Side-chain changes in a minibinder against a Kitasatospora SseB domain protein

The target is an SseB protein N-terminal domain-containing protein from Kitasatospora, possibly a single domain of it: MPGAELAERLVALHEGQIDSARVVLEFRRSAVLVPTRGGEPLAADLGGVQWLYAFTGEDALMRYAQAGELGPEVPYLTVYGWRLMDVAVPAMGVPAGVAVDVAGPAPFLLPPVRGVVPDAVAVDRG

The starting design is a minibinder of 64 residues: MLKNFGFNLKNMKKLYEEGKETSAEKLREAYKDSFESEEALDAFIKAMTEAIFEMMKFVYENEQ

In silico complex, binder last:
Amino acid sequence: MPGAELAERLVALHEGQIDSARVVLEFRRSAVLVPTRGGEPLAADLGGVQWLYAFTGEDALMRYAQAGELGPEVPYLTVYGWRLMDVAVPAMGVPAGVAVDVAGPAPFLLPPVRGVVPDAVAVDRG
Amino acid sequence: MLKNFGFNLKNMKKLYEEGKETSAEKLREAYKDSFESEEALDAFIKAMTEAIFEMMKFVYENEQ
Repeated sequence: MPGAELAERLVALHEGQIDSARVVLEFRRSAVLVPTRGGEPLAADLGGVQWLYAFTGEDALMRYAQAGELGPEVPYLTVYGWRLMDVAVPAMGVPAGVAVDVAGPAPFLLPPVRGVVPDAVAVDRG
Repeated sequence: MLKNFGFNLKNMKKLYEEGKETSAEKLREAYKDSFESEEALDAFIKAMTEAIFEMMKFVYENEQ
């Protein structure tokens, strides 16, 4: 199942058993679901940053779709996290991060900083 | 703690329960040395605070 190990890592992070750097690395190697609209990844503008949505599985995505009233069928892509971070984020053309498992029991934010997104598109200097 | 490579539910819940102003102050203290300008820092803190609070609002409105 895509993202099953990532979902376990998110729970472990919540329980204090691993740190965020481990989860970032695990995210990069995991397949995650990215909802789309009109062929484009869904994103939210929160505070001048674009936040792409990513989900560890269909149950997590459906939880979000129900909570956001997106309807019963949400088209999505399945991609490795590294493609999201190294390709999709830079292609946004503005500062962008990723929000994982929104509306779930173990959400996680990947901010547009060094160590998370490529240095060229990070908003901090380290 | 607050300056790490990502934000988990435990940290976001704590910030959410303390309110936006306190959260922004804590995030500012954590990131103050990571930015070359106050403008960039302000924009980042605003973005992070809004994202955390929107995510936590989602969590509480849909908790079972």

The site is largely nonpolar. Binder helix 3 lies across target strand residues L46, V49, W51 and L109, reaching Y64 and A67 on a target helix. The binder's N-terminal loop and helix 1 meet target L13, H14, S20 and P107, and a middle loop meets target V123 to R125. All structures and outcomes here are computed, not measured.

Step 1 makes L9T and A47V in the starting design. Binder L9, in helix 1, touches target H14 and P107, while A47, in helix 3, rests on target G47 and V49. For the binder carrying both, predicted association is disfavored relative to the running best. No reliable pose emerges. Both new side chains are beta-branched, which may strain their helices.

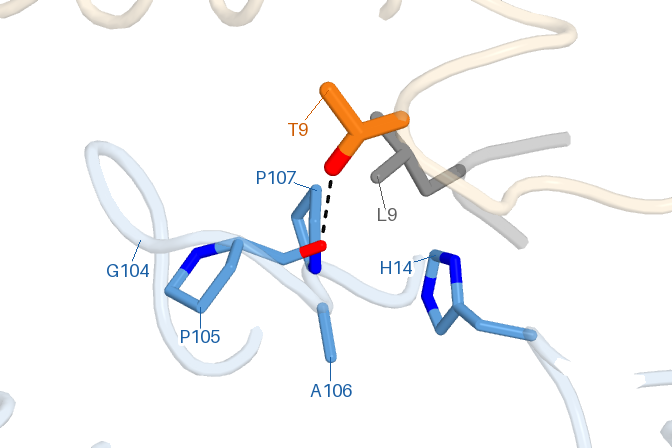
L9T beside target H14, P105 and P107, with the old side chain gray, the new one orange and target residues blue. Dashes in these pictures mark polar contacts in a single prediction; only those that persist from model to model count as bonds in the text.

Step 2 makes G6L and F58I. Binder G6, in the N-terminal loop, hydrogen-bonds through its backbone to target S20, and F58, in helix 3, touches target Y64, A67, V102 and A103. The variant is expected to bind far better and becomes the running best. The binder shifts position: L6 has no stable contact, I58 keeps only target A103, and binder N4 and F7 gain contacts with target S20, although F7 loses its backbone bond to target L109. A less flexible loop or a smaller residue 58 may permit the new seating, but neither change is isolated.

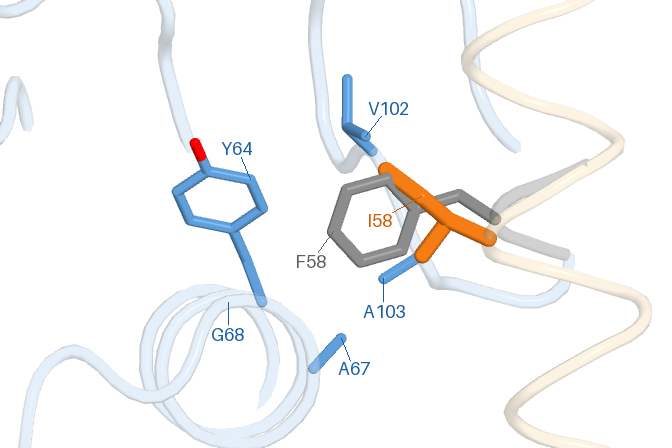
F58I with target Y64, A67, V102 and A103.

Step 3 makes L9N and I58L. Binder L9 now touches target P105 and P107 and bonds through its backbone to target H14; I58 touches target A103. According to the prediction, this variant binds far worse than the running best. N9 hydrogen-bonds to the target backbone at P105 and P107, and L58 still meets target A103. The new bonds may not repay the cost of stripping water from asparagine.

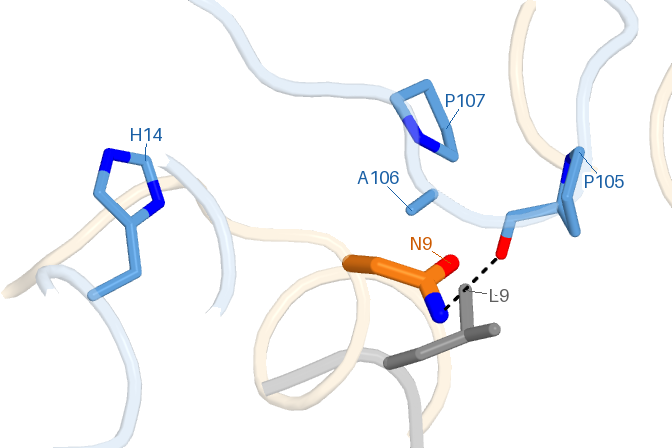
L9N with target H14, P105, A106 and P107.

Step 4 makes K10R, A47G and V59Q. Binder K10, in helix 1, has no stable contact; in helix 3, A47 rests on target V49 and V59 grazes target A103 and G104. The predicted effect on the binder's hold: far looser. In a shifted pose, R10 meets target H14, G47 only brushes target L46 and G47, and Q59 bonds to the backbone of target G104. Glycine may cost both packing and helix stability.

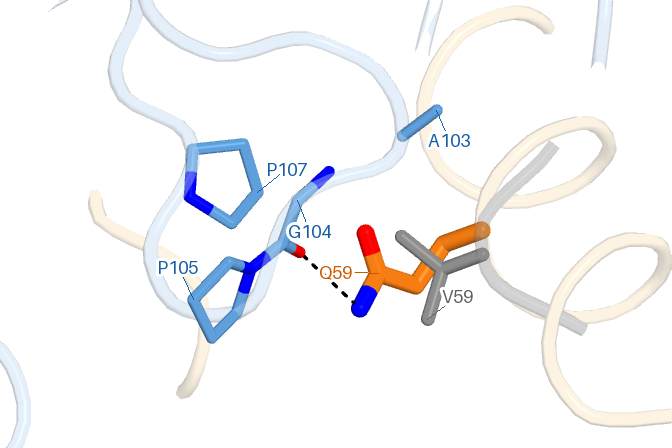
V59Q with target A103, G104, P105 and P107.

Step 5 makes only K10R and A47G, replacing the unengaged lysine and the alanine on target V49. For this binder, computed association is strongly disfavored relative to the running best. R10 bonds to the backbone of target H14, but the glycine makes only glancing contact, and the shifted binder loses contacts with target D19 and S20. A large loss therefore does not require V59Q.

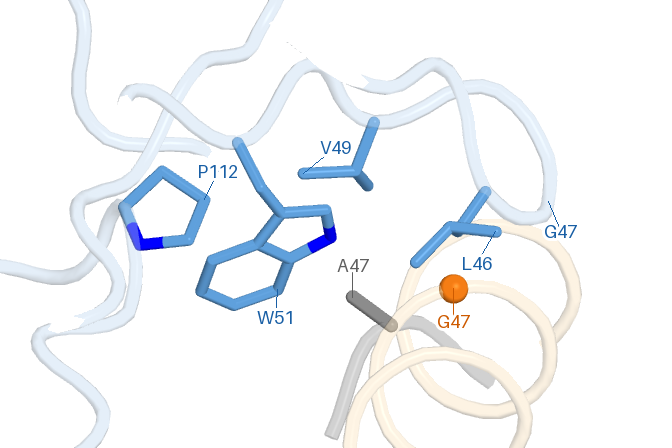
A47G with target L46, G47, V49 and W51.

Step 6 makes L9N and M12L in helix 1. Both old residues touch target P107, and L9 also meets target H14 and P105. The variant is expected to bind far worse. Its placement is too uncertain for contacts to explain the result.

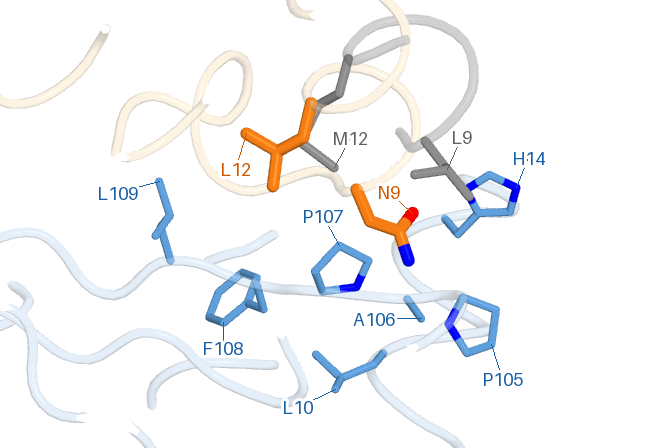
L9N and M12L with target H14, P105, P107 and L109.

Step 7 makes F7L and N62Q. Binder F7, in the N-terminal loop, lies against target L13, S20, F108 and L109, and N62, late in helix 3, touches target A67. According to the prediction, the variant binds far worse than the running best, with no dependable pose. Leucine may fail to fill the aromatic ring's space, though N62Q could also contribute.

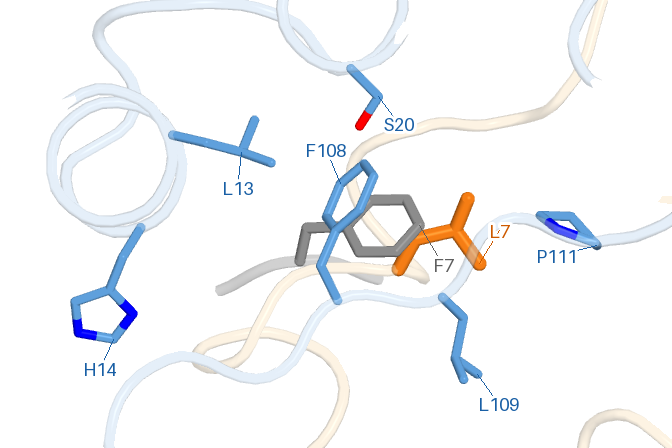
F7L with target L13, S20, F108 and L109.

Step 8 makes F35Q and N62V. Binder F35, in the middle loop, touches target V113 and D124, and N62 touches target A67. The modelled hold is far looser, and no clear placement emerges. Losing a nonpolar ring or putting valine in a helix could each be responsible.

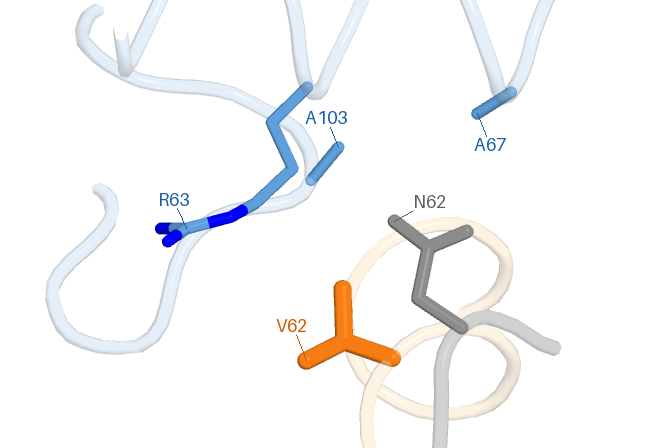
N62V, laid onto the earlier design's pose, with target R63, A67 and A103.

Step 9 makes N8H, M12L and F44L. Binder loop residue N8 grazes target H14, M12 touches target P107, and F44, in helix 3, covers target P111 and V113. With these changes, predicted association is strongly disfavored relative to the running best. The pose is unresolved, so lost aromatic packing at 44 is only one possible cause.

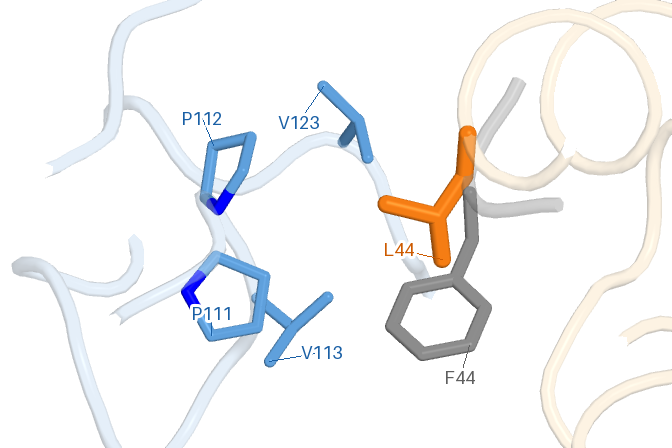
F44L with target P111, V113 and V123.

Step 10 makes I58L alone, at a residue that touches target A103. The variant is expected to bind about equally, and the running best stays. L58 reaches target Y64 and A67 as well as A103, so wider contact does not by itself improve the prediction.

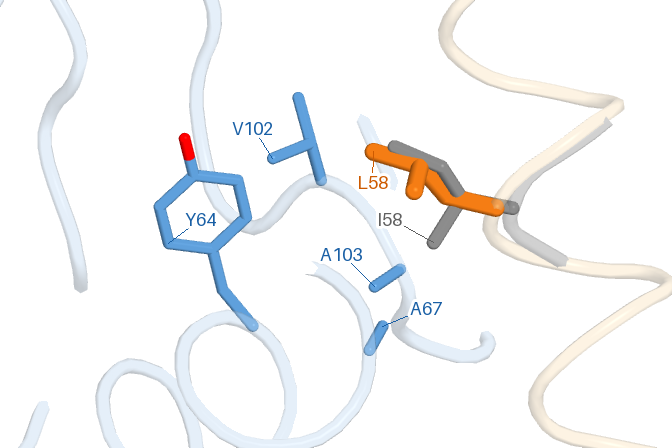
I58L with target Y64, A67, V102 and A103.

Step 11 makes M12L, S34E and I58L. Binder M12 touches target P107, S34 in the middle loop has no stable contact, and I58 touches target A103. According to the prediction, this variant binds better than the running best, and all three changes carry forward. L12 only skims target H14 and P107, E34 stays unengaged, and L58 fits against target Y64, A67, V102 and A103. Binder N62 gains a bond to the backbone of target R63. Since I58L alone is neutral, the gain presumably needs at least one of the other changes, though their contacts do not show why.

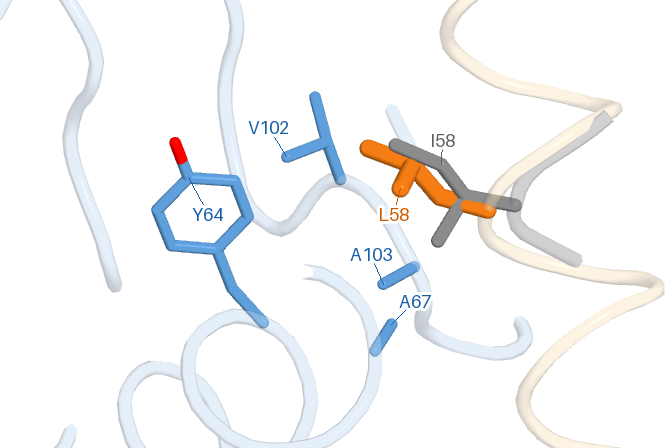
I58L beside target Y64, A67, V102 and A103.

Step 12 makes L9N alone. Binder L9 here touches target P105 and bonds through its backbone to target H14. The predicted effect on the hold: far looser. No trustworthy pose remains. This isolates position 9 and suggests that leucine's nonpolar bulk, its preference for helices, or both matter there.

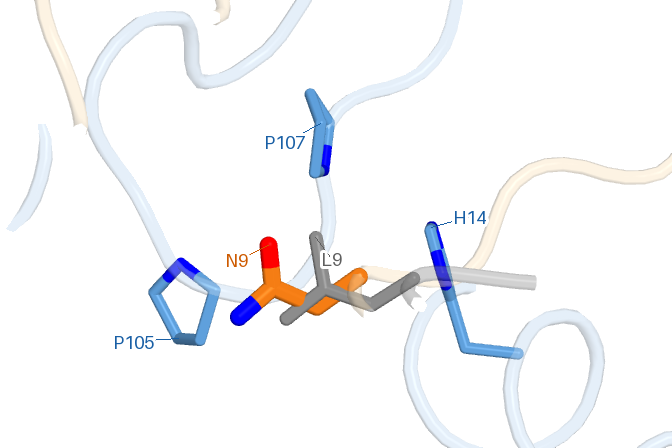
L9N with target H14, P105 and P107.

Step 13 makes M48Q and E54Y in helix 3. Binder M48 lies on target L109 and P111, and E54 on target L46. For the binder carrying both, computed association is strongly disfavored relative to the running best. New contacts cannot be assigned. A polar amide plausibly suits that greasy patch poorly, and tyrosine might crowd target L46.

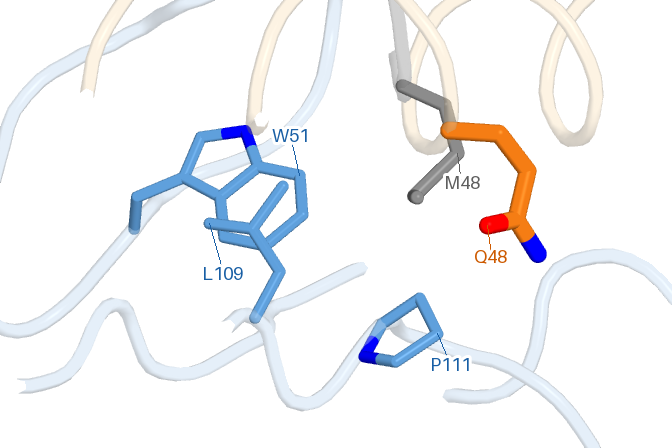
M48Q, laid onto the earlier design's pose, with target W51, L109 and P111.

Step 14 makes E61K near the end of helix 3, where the glutamate only grazes target A67. The variant is expected to bind better and becomes the running best. K61 rests on target A67, bonds to its backbone and forms a salt bridge with target E69. The charge reversal likely turns repulsion into attraction. The binder's N-terminal loop also rearranges, bringing F5 onto target S20.

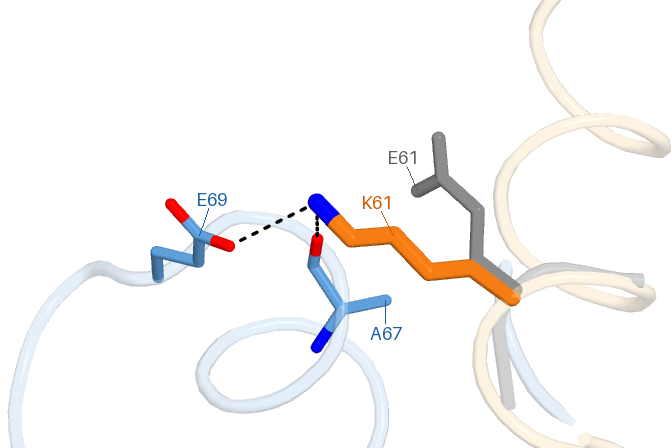
E61K with target A67 and E69.

Step 15 makes L9N and K10R. Binder L9 touches target P105 and P107, while K10 has no lasting partner. According to the prediction, the variant binds worse than the running best. N9 makes only a backbone bond to target H14, and R10 stays unengaged. Lost packing on the prolines is a plausible cause.

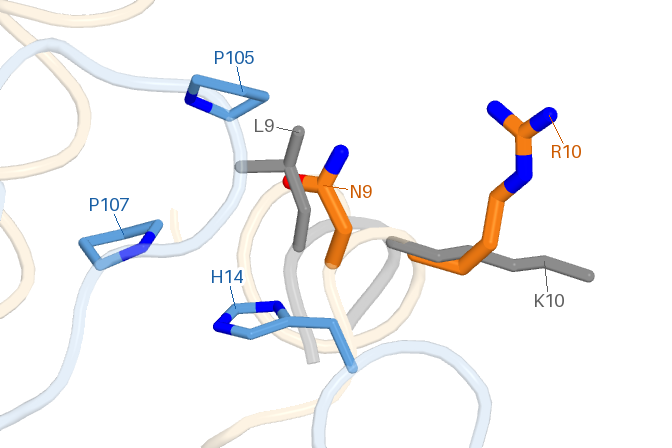
L9N and K10R with target H14, P105 and P107.

Step 16 makes K10R and V59Q. Binder K10 has no stable contact, and V59 rests on target A103. The modelled hold is looser. R10 finds no partner, Q59 trades the packing for a bond to the backbone of target G104, and binder F5 leaves target S20 and V24. Position 59 may prefer a nonpolar residue, but the two changes cannot be separated.

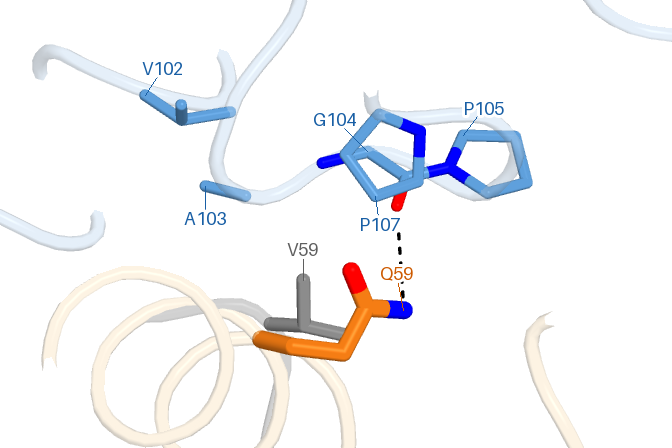
V59Q with target V102, A103, G104 and P105.

Step 17 makes L9N alone, replacing the leucine against target P105 and P107. For this binder, predicted association is disfavored relative to the running best. N9 bonds to the backbone of target P105, and binder F5 again leaves target S20 and V24. A hydrogen bond seems a poor substitute for leucine's packing.

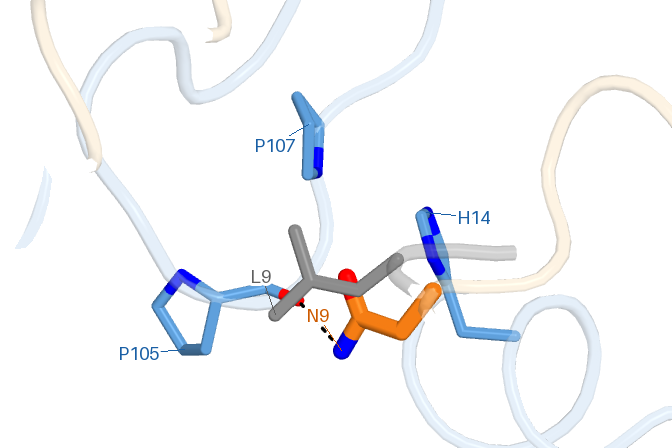
L9N beside target H14, P105 and P107.

The best design overall comes from step 14. It differs from the start by G6L, M12L, S34E, F58L and E61K, and is predicted to bind far better, with a confidently modelled interface.

Its sequence is: MLKNFLFNLKNLKKLYEEGKETSAEKLREAYKDEFESEEALDAFIKAMTEAIFEMMKLVYKNEQ

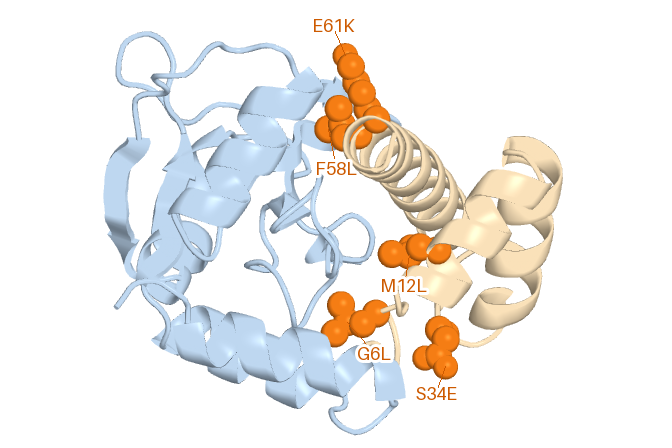
The whole final complex, with the target pale blue, the binder pale orange and side chains that differ from the start as orange spheres.

The predictions favor a binder with a mostly nonpolar face on helix 3: F44 on target P111 and V113, A47 on target V49, and M48, A51 and M55 around target L109. Leucine and isoleucine serve about equally at binder position 58, and lysine is favored over glutamate at 61, beside target E69. Near the binder's N-terminus, F5 and L6 cover the surface around target S20, and position 9 favors leucine against target P105 and P107.

The predictions most clearly disfavor asparagine at binder position 9. More tentatively, since these come only in combinations, they argue against replacing binder F7, F35 or F44, and against arginine at 10, glycine or valine at 47, glutamine at 48 or 59, tyrosine at 54, and glutamine or valine at 62. Broadly, they favor keeping nonpolar packing over trading it for hydrogen bonds, with a complementary charge at the edge of the site.